# Substitutions in a minibinder against an ABM domain-containing protein

The target is an ABM domain-containing protein: MMAAPAAITVVARWQALPGRTADVLVLAAALRRQSLAEPGCLGYEVFREVDDPATILLLERYRDPVAVEAHRASPHYRELLVERILPLLAQRQVELLRA

The starting binder is: NNAEEAGRWSFSGEDVLELVRALIPRLSKRRRHRRAARRIKRAYERLSGDPERLAQIVVRVLESIPPGQRSPRVQRMLEVLQRYVAIQEARRRQ

Structure prediction before any mutation:
């Protein structure tokens, strides 16, 4: 019996530009739906900061590092995250954690 | 851990590379922007290891396109790159 590949947890913190949080959330919902359809995506959750409505936290889980790379190479990552969400953000922080 | 320590990934060099890669086909769709797209593609191929210099070049190329000829999406991507360059320049002055 061999150890299962370690799942990768991605924690992302986005701060939307003033007045743009609702637009970011609509796009994040679309990105979440398409990410969950990926074979290697085990979870994709989006939360709002309770005291700062412009701050959004994402908790993503992937089967292994190859699954993370597949996510970043996907058409929906490029079309939704890179082309539409990033221009609406003031800041973006991303950490990858290995279980 | 405060916001400044947690800001490790804000508009990283990798974000610049992804954004520039997305710009190329977007610009190539318009005949009048094909030369700009080719200049950006060549810069990307030469400077993927130097995102700040790449961003500077791409900003200059995009700024040479009249504002009325830039789609809203191209304009927003230009603004992200301009912000990145400004942040990098500010860091050097500190």
């Amino acid at each position: 019996m061999m150890a299962a590949p370690a799942a990768i947890t991605v924690v992302a913190r986005w701060q939307a530009l003033p007045g743009r949080t609702a637009d970011v959330l609509v796009l994040a919902a679309a990105l979440r739906r398409q990410s969950l359809a990926e074979p290697g995506c085990l979870g994709y959750e989006v939360f709002r900061e309770v005291d700062d409505p412009a701050t959004i936290l994402l908790l993503e889980r992937y089967r292994d590092p190859v699954a993370v790379e597949a996510h970043r190479a996907s058409p929906h990552y490029r079309e939704l995250l890179v082309e539409r969400i990033l221009p609406l953000l003031a800041q973006r922080q991303v950490e990858l954690l290995r279980a | 851990n405060n916001a400044e320590e947690a800001g490790r990934w804000s508009f990283s060099g990798e974000d610049v590379l992804e954004l520039v890669r997305a710009l190329i086909p977007r610009l190539s769709k318009r005949r009048r922007h094909r030369r700009a797209a080719r200049r950006i593609k060549r810069a990307y191929e030469r400077l993927s290891g130097d995102p700040e210099r790449l961003a500077q070049i791409v900003v200059r190329v995009l700024e040479s396109i009249p504002p009325g000829q830039r789609s809203p999406r191209v304009q927003r991507m230009l603004e992200v790159l301009q912000r990145y360059v400004a942040i990098q320049e500010a860091r050097r002055r500190q």

All structures and changes in binding described here are predicted, not measured.

## D15L

Against the target, the D15L variant is predicted to perform far worse than the starting design. Binder D15, on helix 2, forms a salt bridge with target R92, and with leucine there the binder cannot be placed reliably. The charge pair probably helps anchor the complex, so D15 stays.

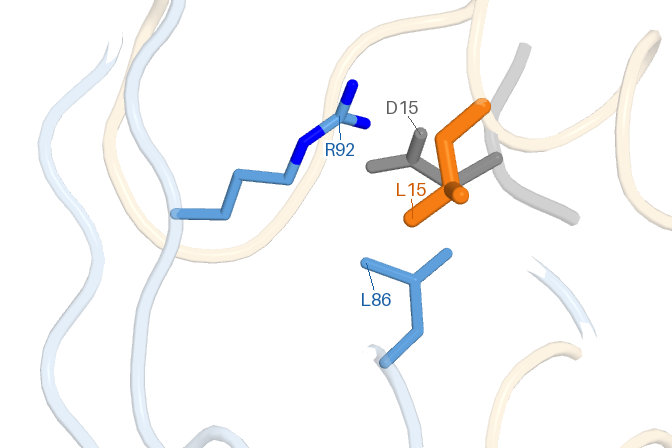
Binder D15L, with the old side chain gray, the new one orange, and target L86 and R92 blue. Here and below, any dashes link polar atoms that lie close in one sampled model; the description keeps to bonds found in a majority of the models.

## E18D

For the E18D variant, the modelled interface binds better. The helix 2 glutamate rests against target Y77 and hydrogen-bonds to it. Aspartate keeps that bond and adds a salt bridge to target R72 and contact with V82, while binder D15 and L19 reach target L86. Being one methylene shorter may let the helix sit more snugly. This becomes the working design.

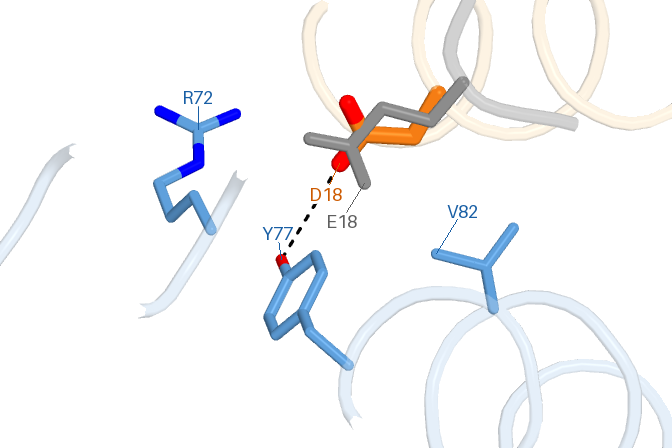
Binder E18D with target R72, Y77 and V82.

## L19F/R76V

With L19F/R76V, the binder is expected to hold the target less firmly. Binder L19, on helix 2, lies against target V82 and L86, and R76, on helix 5, against target P87. The variant has no dependable binding geometry. Phenylalanine may crowd the interface, but the two effects cannot be separated, and neither substitution is kept.

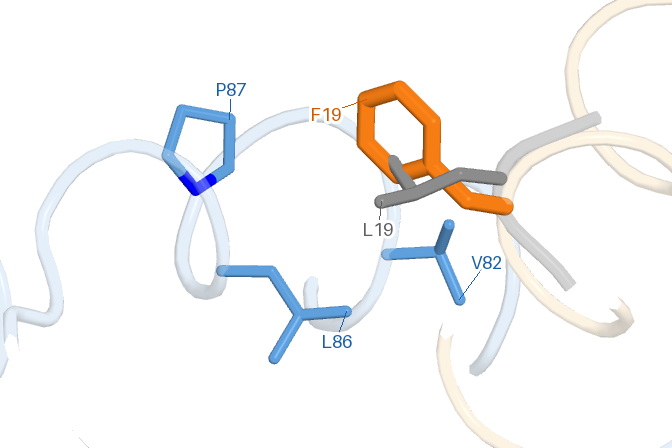
Binder L19F with target V82, L86 and P87.

## W9R

When W9R is applied, predicted binding to the target strengthens. The helix 1 tryptophan covers target R13, W14, Q15 and Q91, whereas arginine only grazes Q91. A close approach between the like charges of binder R21 and target R72 disappears, which may help, though the contacts do not readily explain the gain. W9R is carried forward.

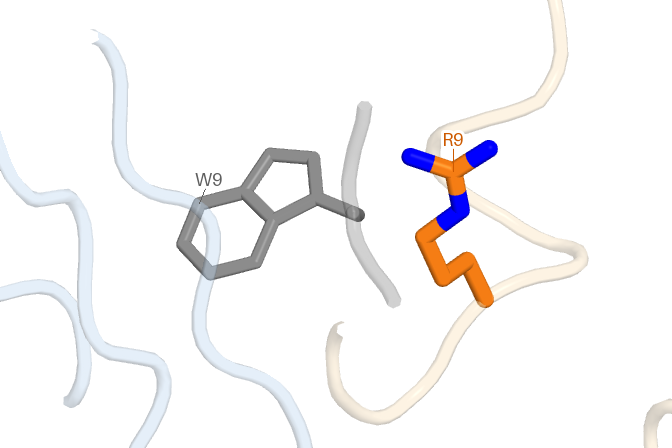
Binder W9R, with the old binder superimposed on the new pose.

## A6K/L19K

The binder bearing A6K/L19K is predicted to stick far worse than the working design, and no reliable complex emerges. Binder A6, on helix 1, only brushes target Q91, while L19 meets target V82 and L86. Burying a charge against those hydrophobic residues is a plausible cause, although A6K may contribute. Both are dropped.

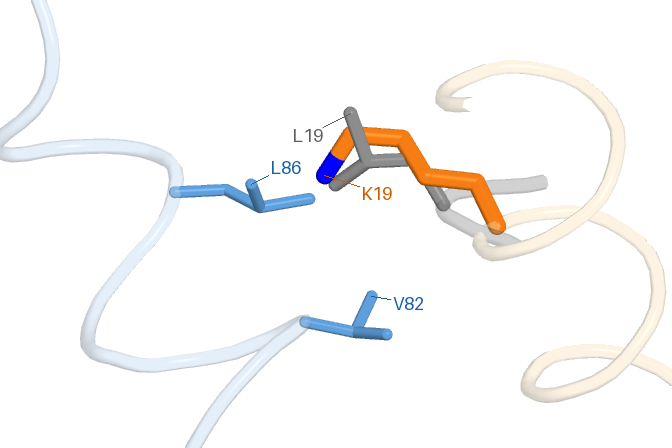
Binder L19K with target V82 and L86.

## V80L

Computed binding after V80L is worse than that of the working design. On helix 5, valine contacts target P87, and leucine reaches L86 as well. Contacts shift elsewhere, however: among other changes, binder R83 loses its hydrogen bond to the target L89 backbone, and binder F11 leaves target R92. The extra bulk seems to displace its neighbours, so V80 stays.

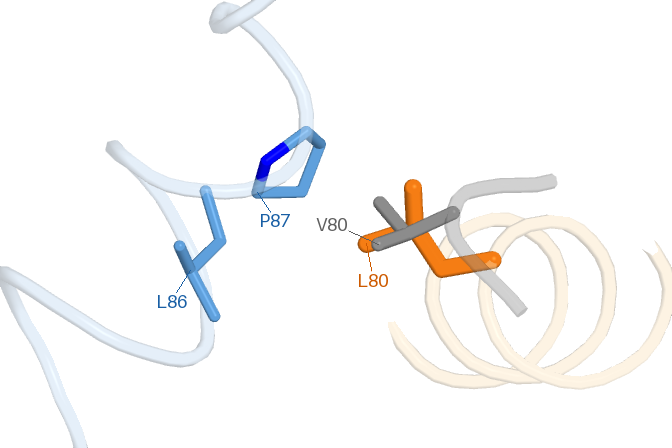
Binder V80L with target L86 and P87.

## L19V

The L19V variant is predicted to outperform the working design. Leucine touches target V82 and L86, and valine keeps only V82. In exchange, binder V80 picks up target L86, and binder R83 gains a hydrogen bond to the target P87 backbone. A smaller hydrophobic residue on helix 2 may let helix 5 settle closer. L19V is retained.

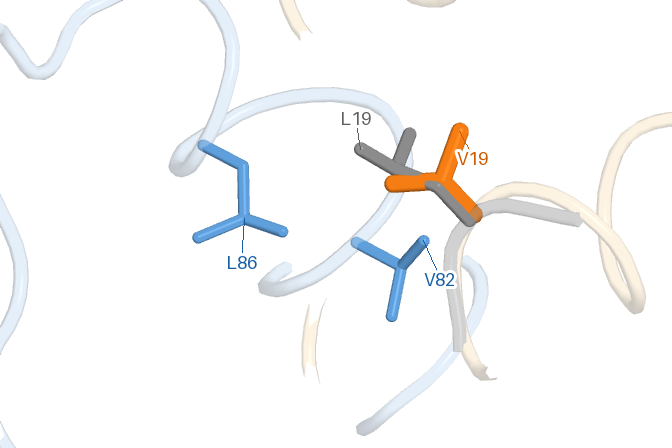
Binder L19V with target V82 and L86.

## D18E

For the D18E variant, the interface is expected to bind worse. Restoring glutamate preserves the contacts with target Y77 but moves the salt bridge from target R72 to R92, and binder residues 18 and 19 both lose target V82. The charge is unchanged, so side-chain length is the likely issue. D18 stays.

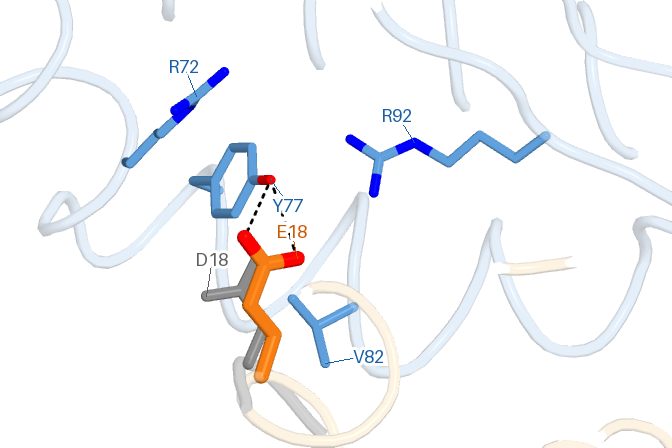
Binder D18E with target R72, Y77, V82 and R92.

## D18F

With D18F, the modelled binder holds the target far less firmly. The ring lies against target R72, Y77 and V82, but cannot supply aspartate's salt bridge to R72 or hydrogen bond to Y77. Nonpolar contact appears a poor replacement for those polar interactions, and the variant is set aside.

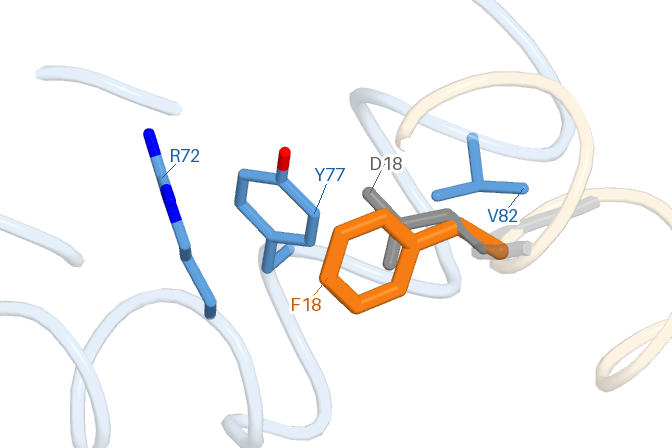
Binder D18F with target R72, Y77 and V82.

## M77Y

When M77Y is applied, binding is expected to weaken sharply. Both side chains contact target E83 from helix 5. With tyrosine, some contacts appear elsewhere, but binder D18, V19 and A22 lose their packing against target Y77, V82 and R78, respectively. The rigid ring may disturb the seating of helix 2. M77 stays.

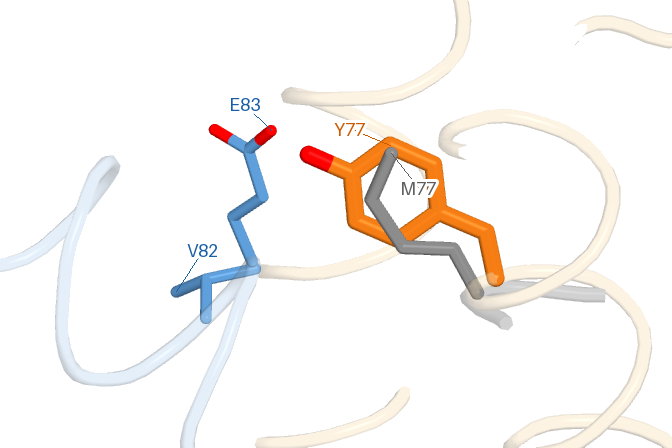
Binder M77Y with target V82 and E83.

## R76F

The binder bearing R76F is computed to stick far worse than the working design. Phenylalanine sits against target P87, as arginine does, and the only new feature is a close approach of binder R73 to the similarly charged target R84. The contacts do not account for so large a loss. R76F is discarded.

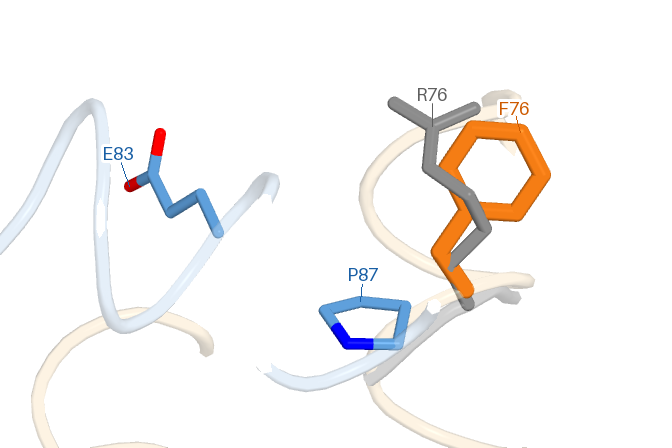
Binder R76F with target E83 and P87.

## F11V/E14Q

Predicted binding after F11V/E14Q is worse than that of the working design. Binder F11, in the loop before helix 2, nestles against target L86, L89 and R92, whereas valine scarcely reaches L86 and R92. On helix 2, glutamine still touches target R72 but loses E14's salt bridge to it. Either loss could matter, and neither substitution is kept.

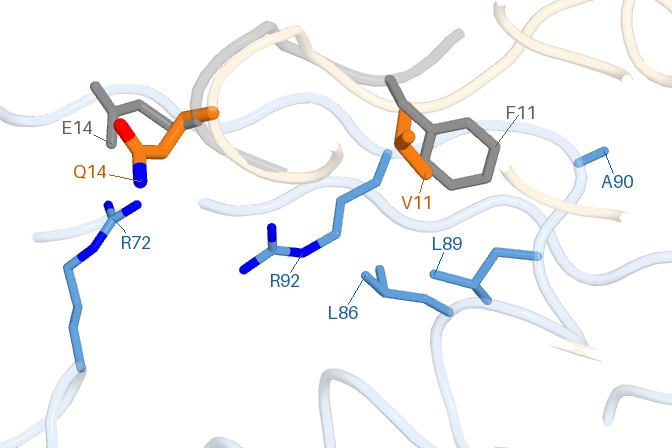
Binder F11V/E14Q with target R72, L86, L89, A90 and R92.

## R9S/R83W

Against the target, the R9S/R83W variant is expected to perform far worse. Binder R9 by now leans on target Q91 and Q93, and R83, on helix 5, hydrogen-bonds to the backbone of target P87 and L89. The variant's placement is uncertain. Tryptophan probably cannot reproduce those bonds, but R9S may share the blame. Both arginines stay.

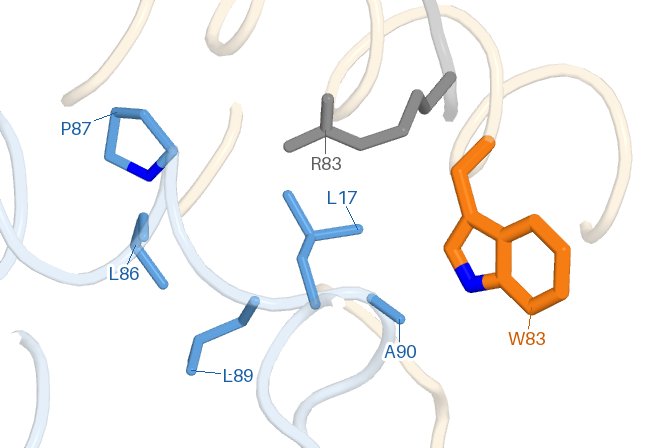
Binder R83W with target L17, L86, P87, L89 and A90.

## P25H

With P25H, the binder is predicted to grip the target more firmly. The helix 2 proline makes no persistent target contact, while histidine lies along target R78 and hydrogen-bonds to it. That new contact plausibly outweighs binder V80's loss of target L86, and removing proline may also steady the helix. P25H joins the working design.

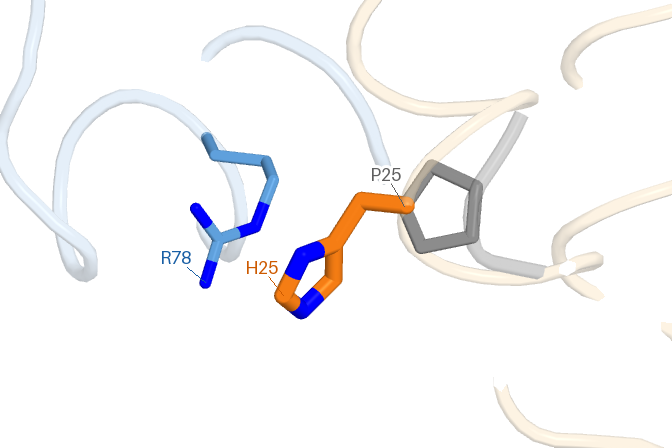
Binder P25H with target R78.

## E5K/M77V

When E5K/M77V is applied, computed binding weakens greatly. Binder position 5, on helix 1, has no lasting target contact with either side chain. Binder M77 rests on target E83, but valine only skims V82 and E83, and binder D18 loses target V82. Valine may be too short, though the charge reversal in E5K could also matter. Neither is kept.

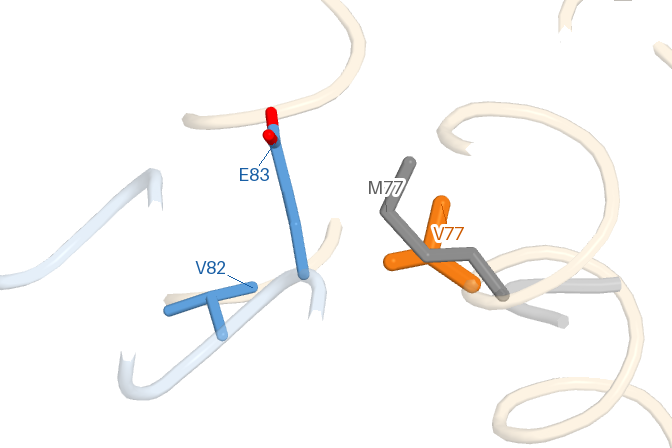
Binder M77V with target V82 and E83.

## D15E

For the D15E variant, the modelled interface binds worse. Glutamate retains the salt bridge to target R92 and even adds packing against L86 and R92, so the contacts leave the loss unexplained. Perhaps the longer, more flexible side chain costs more to hold in place. D15 stays.

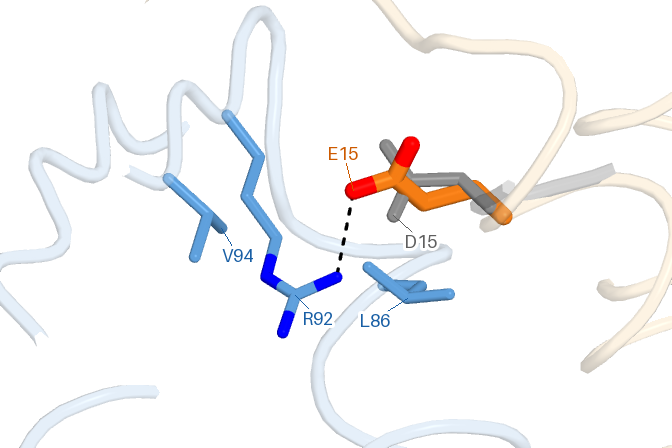
Binder D15E with target L86, R92 and V94.

## S10G/R76G

The binder bearing S10G/R76G is predicted to stick better than the working design. Binder loop residue 10 keeps its main-chain hydrogen bond to the target R92 backbone, which needs no side chain. Binder G76 gives up most of arginine's contact with target P87, while binder V80 regains target L86. Removing bulk may ease the fit, but neither substitution can be credited alone. Both are carried forward.

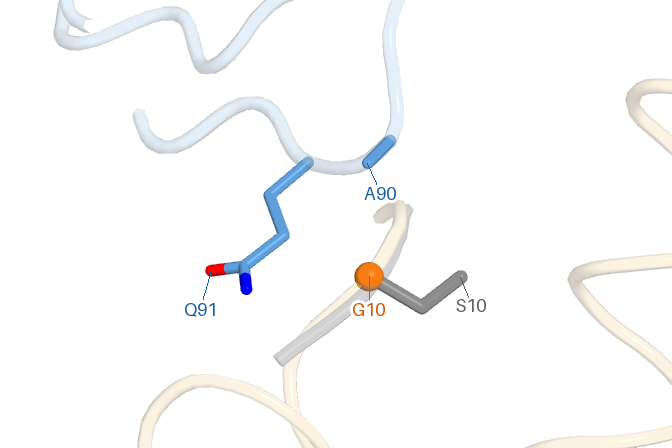
Binder S10G with target A90 and Q91.

## I57A

Computed binding after I57A is about on par with that of the working design. Neither side chain at this helix 4 position makes sustained contact with the target, which probably explains the indifference. I57 stays.

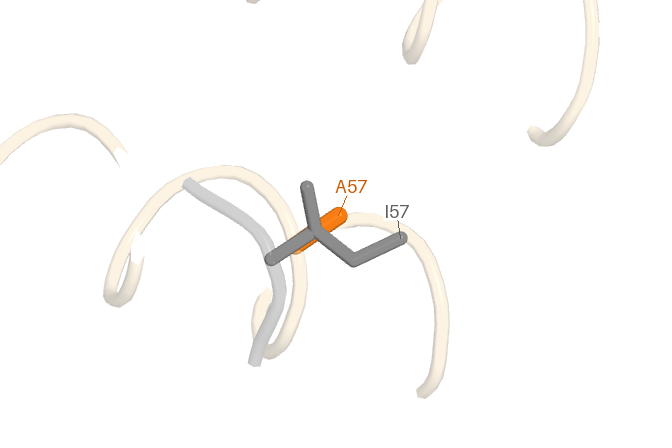
Close-up of binder I57A.

## R9E

Against the target, the R9E variant is predicted to perform about as well as the working design. Arginine now only grazes target Q91 and Q93, and glutamate just Q91. Tolerance of a charge reversal suggests that this position is peripheral. R9 stays.

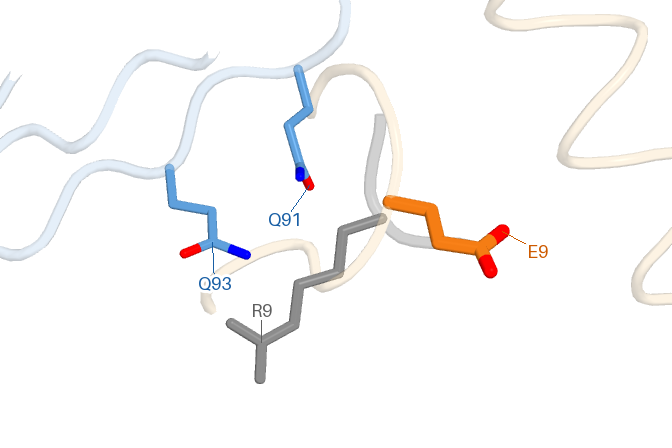
Binder R9E with target Q91 and Q93.

## The final design

The best design carries W9R/S10G/E18D/L19V/P25H/R76G. It is predicted to bind far better than the starting design, and its interface is modelled with confidence.

Its sequence is: NNAEEAGRRGFSGEDVLDVVRALIHRLSKRRRHRRAARRIKRAYERLSGDPERLAQIVVRVLESIPPGQRSPRVQGMLEVLQRYVAIQEARRRQ

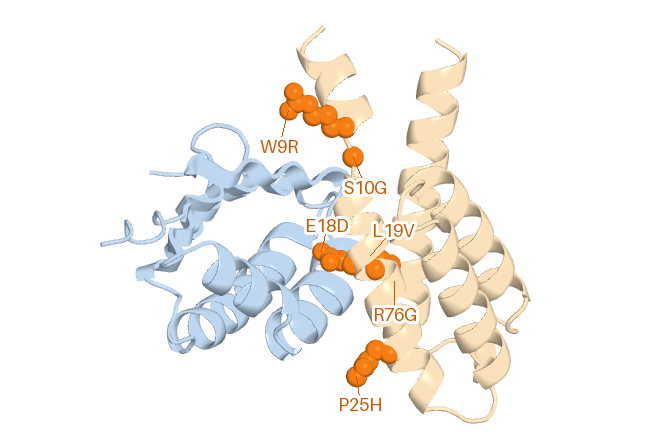
The whole final complex, with the target pale blue, the binder pale orange, and side chains that differ from the start as orange spheres.

## What this target wants from a binder

On binder helix 2, the predictions favor short acidic residues: D15 paired with target R92, and D18 hydrogen-bonded to target Y77. The earlier salt bridge from D18 to target R72 is not evident in the final model. Glutamate fares worse at both positions, and the hydrophobic replacements tried fare far worse. Small nonpolar residues, binder V19 and A22, cover target V82. Further along, binder H25 hydrogen-bonds to target R78, and binder R26 pairs with target E83.

In the preceding loop, the favored arrangement has a backbone hydrogen bond from binder position 10 to target R92, and a large hydrophobic residue, F11, against target L86 and L89.

On helix 5, the predictions favor binder R73 and M77 at target E83, a compact V80 against target L86 and P87, and binder R83 donating hydrogen bonds to the target backbone. They argue against leucine at binder position 80, tyrosine at 77 and phenylalanine at 76. Bulk or charge at 19, valine at 11 or 77, and tryptophan at 83 also look unfavorable, though that evidence comes only from paired substitutions. Overall, predicted binding depends more on side chains of suitable length and polarity than on simply adding contact.